Engineer: What is the target?

Analyst: It is a YHS domain-containing protein from Kordiimonadaceae, possibly just one domain of it, and the binder is a nanobody. The site spans a short strand, the loop after it and parts of nearby helices.

Engineer: The target sequence is: MLNSISSTLFKSIATMVAALMLASASYGGDTMVRTTNVSDHKLALKGYDAVAYFNQGAPVAGKSRFRHIHKGVEYRFSTAENRDRFAAKPAKYEPQYGGFCAFGASVGLKLEVDPEAFEIVEGKLYLNNSPEVHAMWLKDPSGRIKAADRKWKNIRTMAAASLSPTPYDE

The starting nanobody is: EVQLVESGGGLVQTGDSLRLSCAASGSDISKYTAAWFRQAPGKQRELVARVYPGGSTEYADFAKVRFTISRDTAKQTVYLQMSSLRPEDTAVYYCAVREGYPDYWGQGTQVTVSS

How do they meet?

Analyst: None of these binders has been made or tested, so all structures and outcomes are predictions. Numbering is sequential along each chain, not an antibody scheme. Framework residues F37, R45 and L47 meet target N55 to G57, and Q44 hydrogen-bonds to target E81 and N82. CDR2 and CDR3 cover the target's strand and loop, F118 to G123. Each trial is compared with the template, the best design so far.

Engineer: What happens with K31→T in CDR1 and E58→D in CDR2?

Analyst: They are predicted to be tolerated, and the template stays. Position 31 has no stable contact either way. The shorter acid at 58 still grazes target G123, and now E122. Elsewhere, binder G100 gains a backbone hydrogen bond to target E119, while R50 stops packing against target F54.

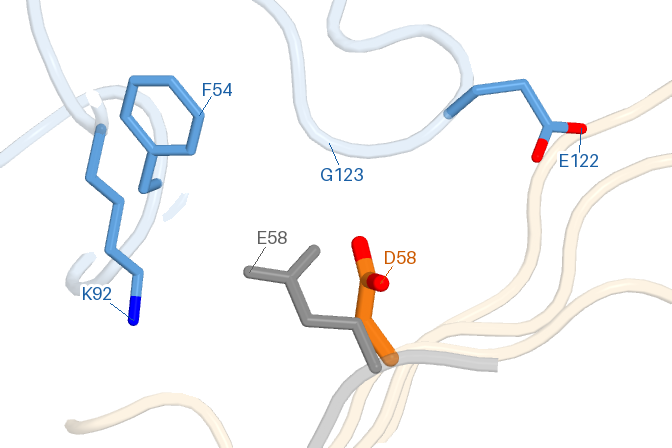
E58→D near target E122 and G123, with the old side chain gray, the new one orange and target residues blue. Each close-up shows one of several predicted models, with close polar atoms joined by dashes; the discussion ignores those that don't recur across predictions.

Engineer: And S56→N and E58→N, with R98→T in CDR3?

Analyst: Predicted affinity decreases sharply, and no reliable binding mode emerges. In the template, S56 hydrogen-bonds to target E122. R98 packs against target F118, hydrogen-bonds to its backbone and forms a salt bridge with E119. Short, uncharged threonine is unlikely to replace all that, though three substitutions share the blame.

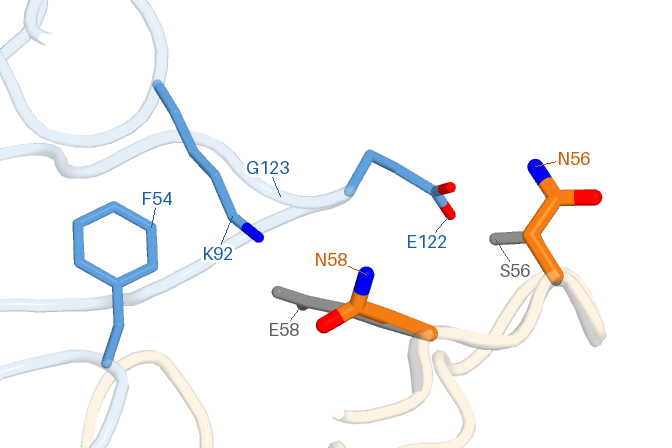
E58→N and S56→N laid onto the template's pose, near target K92, E122 and G123.

Engineer: What about Y52→N in CDR2, plus R98→V and E99→W?

Analyst: This comes out far behind in the prediction, again without a dependable placement. E99 has no lasting contact to lose, but Y52 lies across target I120, V121 and E122 and hydrogen-bonds to the G123 backbone. Removing that ring along with the arginine probably leaves little to hold the strand.

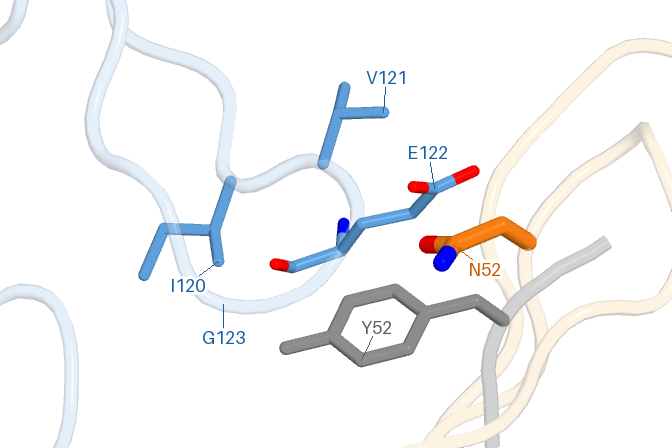
Y52→N beside target I120 to G123.

Engineer: How do E58→D and Y101→P fare?

Analyst: Predicted affinity is essentially unchanged, so the template remains. Position 58 still brushes target G123, and 101 trades a faint contact with target E116 for one with H134. This tyrosine appears dispensable.

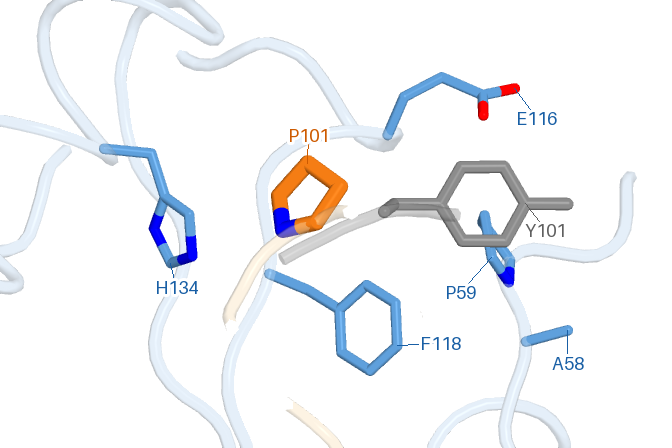
Y101→P near target E116, F118 and H134.

Engineer: What do E99→D and D103→V do in CDR3?

Analyst: They are predicted to be damaging and are dropped. Position 99 stays out of stable contact, valine grazes target F118 as well as G57, and binder R98 gains a hydrogen bond to target H134. These contacts don't explain the decline.

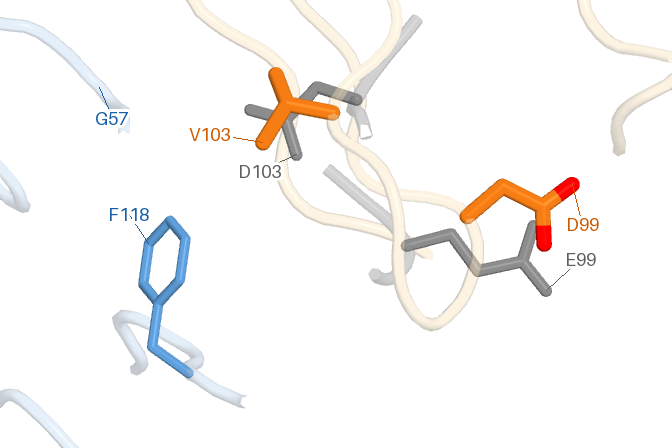
D103→V and E99→D, with target G57 and F118.

Engineer: And G100→R, Y101→G and P102→R together?

Analyst: They come out ahead in the prediction and form the new template. G101 takes over position 100's light contacts with target E119 and H134, and grazes L138. R100 only brushes L138, R102 finds no regular partner, and binder R50 loses its packing with target I120. Added positive charge may suit this acidic region, or the loop may settle more easily, but the contacts give no clear cause.

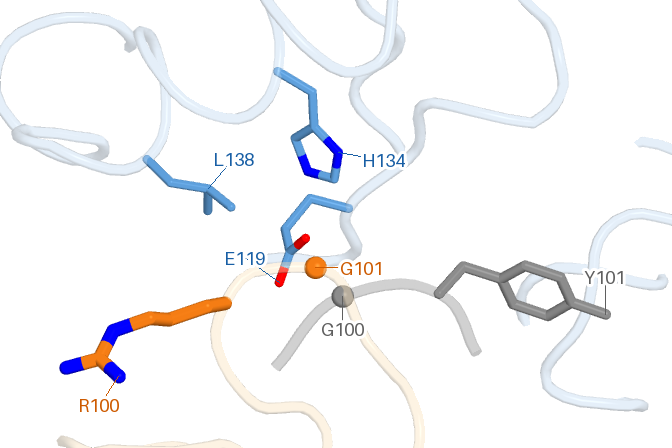
Y101→G and G100→R near target E119, H134 and L138, with the old binder laid onto the new pose.

Engineer: What follows from G54→S in CDR2 and D103→S?

Analyst: Predicted affinity increases, and both join the template. Where glycine had no stable contact, serine hydrogen-bonds to target E122, alongside binder S56. Position 103 sheds its charge and a glancing contact with target F118, still brushing G57, while R50 regains target I120. A second hydroxyl for the glutamate is a plausible benefit, though neither substitution is isolated.

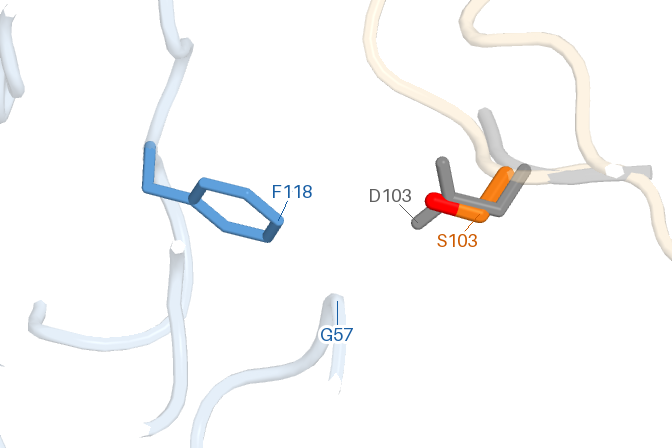
D103→S beside target G57 and F118.

Engineer: How about R50→L in CDR2, with S54→K and G101→Q?

Analyst: These are predicted to be severely damaging, and the binder adopts a different pose. L50 now lies against target A14 and V17, Q101 meets target Y27 and G28, and K54 has no stable partner. Leucine cannot make the arginine's hydrogen bond to the target F54 backbone, which may help explain the move.

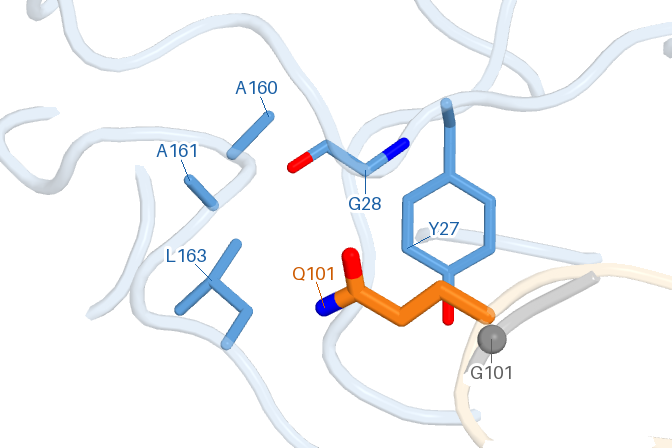
G101→Q near target Y27 and G28, with the old binder laid onto the new pose.

Engineer: And Y52→Q with R98→N?

Analyst: The pair falls far behind in the prediction, with no convincing docked position. Amides can hydrogen-bond, but they offer neither the ring covering target I120 to E122 nor the charge pairing with E119. The two losses cannot be separated here.

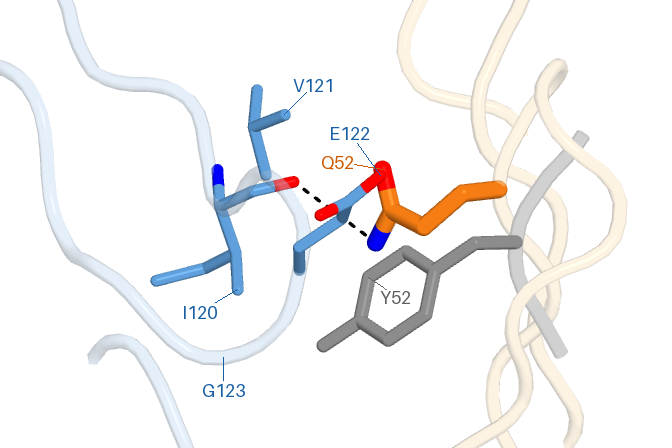
Y52→Q beside target I120 to G123.

Engineer: What about Y52→P and S56→N?

Analyst: Predicted affinity decreases. Asparagine preserves the hydrogen bond to target E122, but proline merely grazes that residue, giving up the tyrosine's packing and its bond to G123. Binder R50 also loses target I120. The missing ring seems the likelier cause.

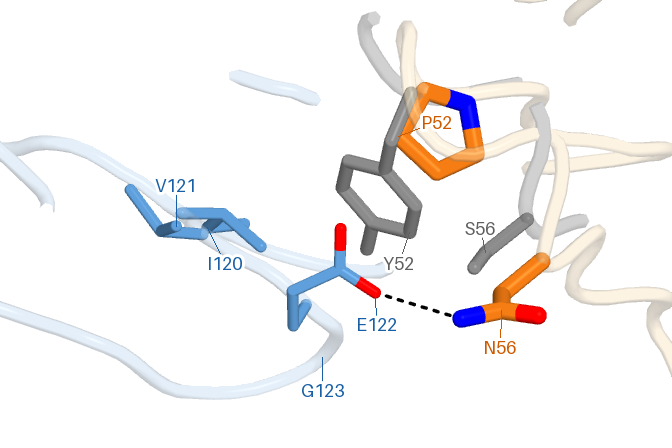
Y52→P and S56→N along target I120 to G123.

Engineer: How do A34→M in CDR1, S54→T and R102→P do?

Analyst: They come out behind in the prediction. Threonine keeps the hydrogen bond to target E122, and positions 34 and 102 have no stable target contact before or after. Any cost may be indirect, through loop shape or lost charge.

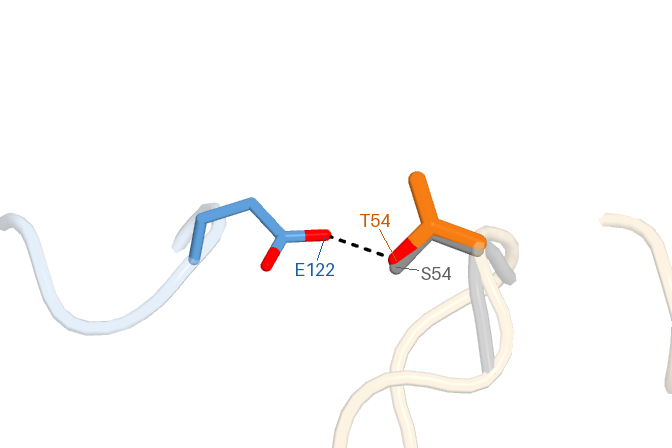
S54→T beside target E122.

Engineer: And S54→L, R98→K and S103→F?

Analyst: Predicted affinity decreases steeply. Lysine retains the arginine's contacts, and phenylalanine adds packing against target G57 and F118. However, leucine cannot hydrogen-bond to target E122, and binder Q44 and R50 lose their packing with target T79 and I120. The added bulk may unsettle the wider fit.

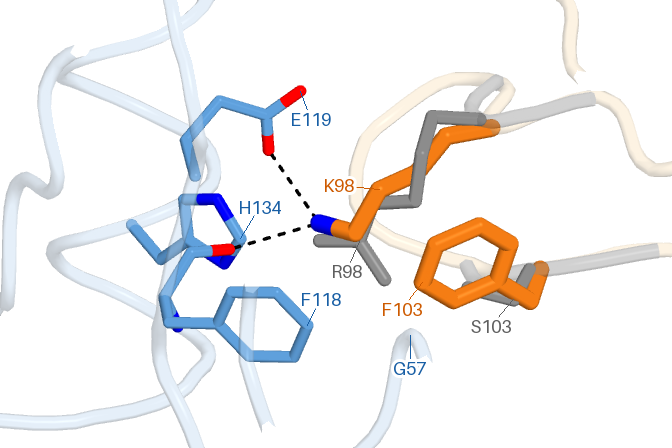
R98→K and S103→F near target G57, F118 and E119.

Engineer: What about Y32→V in CDR1, S54→T and S103→T?

Analyst: All together, they are predicted to be tolerated, without displacing the template. Position 32 has no stable contact either way, T54 keeps the bond to target E122, and T103 skims target G57 and F118. This suggests that A34→M or R102→P, rather than S54→T, caused that earlier trial's decline.

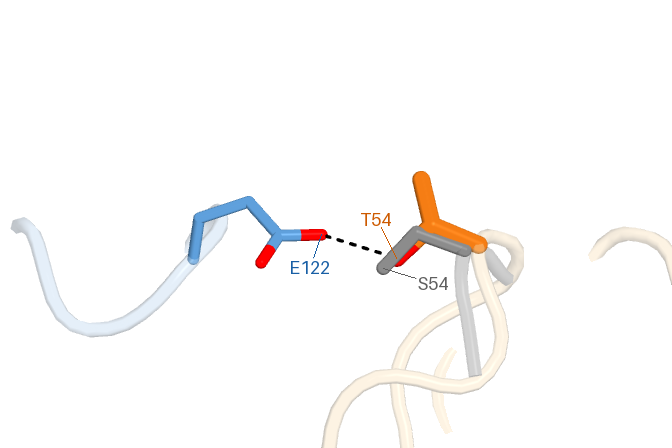
S54→T next to target E122.

Engineer: What happens with Y52→F and G101→L?

Analyst: The prediction puts them behind. Phenylalanine preserves the packing along target I120 to E122 but lacks the hydroxyl for the G123 backbone. Leucine replaces glycine's light touches with packing against target A117, P131 and H134. The lost hydrogen bond may matter, as may reduced loop freedom.

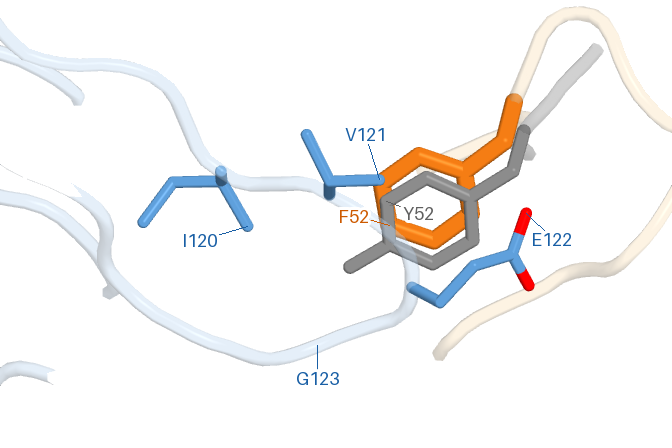
Y52→F against target I120 to G123.

Engineer: And T33→S in CDR1, S56→G and R98→Y?

Analyst: They are predicted to be highly damaging, leaving no trustworthy pose. T33 only grazes target I120 in the template, so the larger losses are probably the serine's bond to E122 and the arginine's salt bridge to E119, which tyrosine cannot supply.

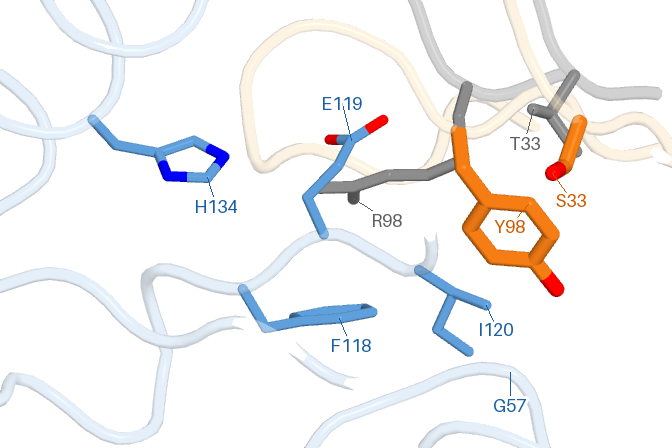
R98→Y and T33→S near target F118, E119 and I120.

Engineer: How does R98→K with S103→N compare?

Analyst: Predicted affinity decreases. Asparagine gains a hydrogen bond to the target G57 backbone. Lysine packs against target F118 and E119, but this time makes neither the backbone bond nor the salt bridge. Its single amino group seems a less dependable connector than arginine's broad guanidinium.

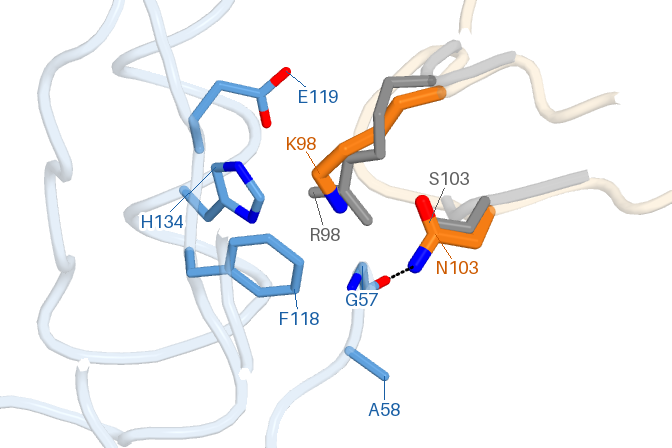
R98→K and S103→N near target G57, F118 and E119.

Engineer: What about A34→V and S103→T?

Analyst: They come out level in the prediction, and the template stands. Valine, like alanine, has no stable target contact, and threonine brushes target G57 as serine does. Both positions seem to accept slightly more bulk.

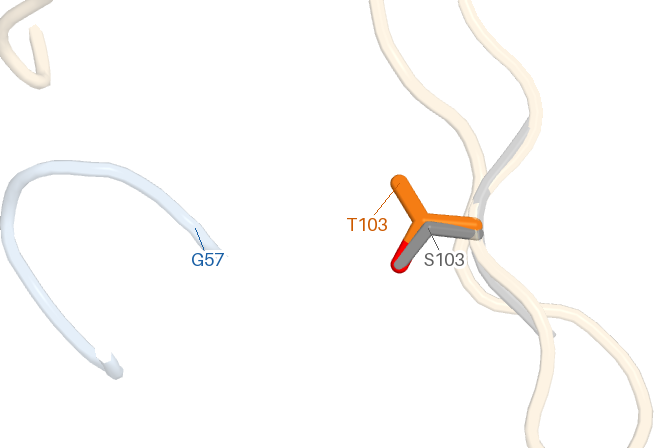
S103→T beside target G57.

Engineer: And Y52→D, S54→N and E58→F?

Analyst: This trial comes out far behind in the prediction. N54 still hydrogen-bonds to target E122, and F58 packs against target K92, which glutamate only grazed. D52 bonds to the E122 backbone but loses the ring's packing and brings acid near acid. Binder R50 loses target F54 and I120, and S56 loses E122, suggesting a general loosening of CDR2.

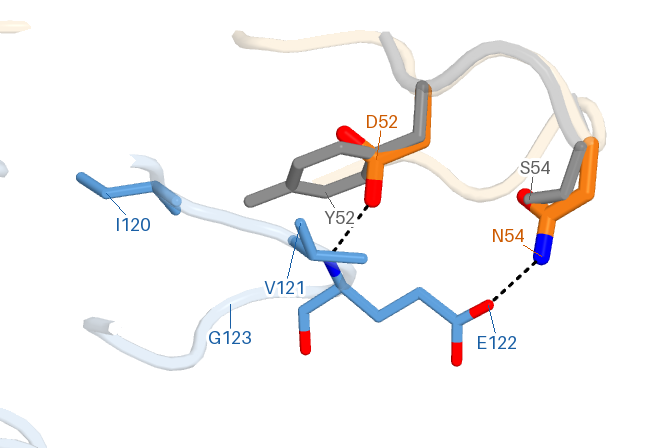
Y52→D and S54→N along target I120 to G123.

Engineer: Which design is best overall?

Analyst: The template carrying G54→S, G100→R, Y101→G, P102→R and D103→S. It comes out far ahead of the start in the prediction, with a confidently modelled interface.

Its sequence is: EVQLVESGGGLVQTGDSLRLSCAASGSDISKYTAAWFRQAPGKQRELVARVYPSGSTEYADFAKVRFTISRDTAKQTVYLQMSSLRPEDTAVYYCAVRERGRSYWGQGTQVTVSS

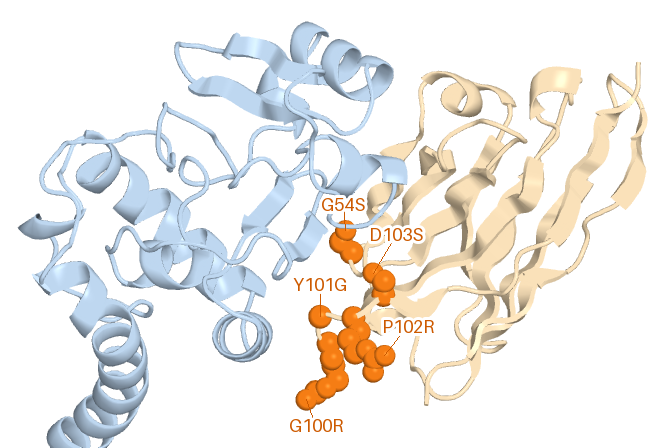
The final complex, with the target pale blue, the binder pale orange and side chains that differ from the start as orange spheres.

Engineer: So what does this target want from a binder?

Analyst: The predictions favor arginine at 98, spanning target F118 and E119, and tyrosine at 52, covering I120 to E122 and bonding to G123. Every variant replacing either falls behind, though always with other substitutions present. They also favor R50 against the target F54 backbone and I120, with small hydroxyl side chains facing E122: serine or threonine at 54, serine at 56.

Binder F37, Q44, R45 and L47 supply the framework contacts, but were never varied. In CDR3, the favored pattern is R100, G101 and R102, with serine or threonine at 103. The predictions argue against swapping R98 even for lysine, or trading the polar contacts along the target's strand and loop for extra hydrophobic bulk.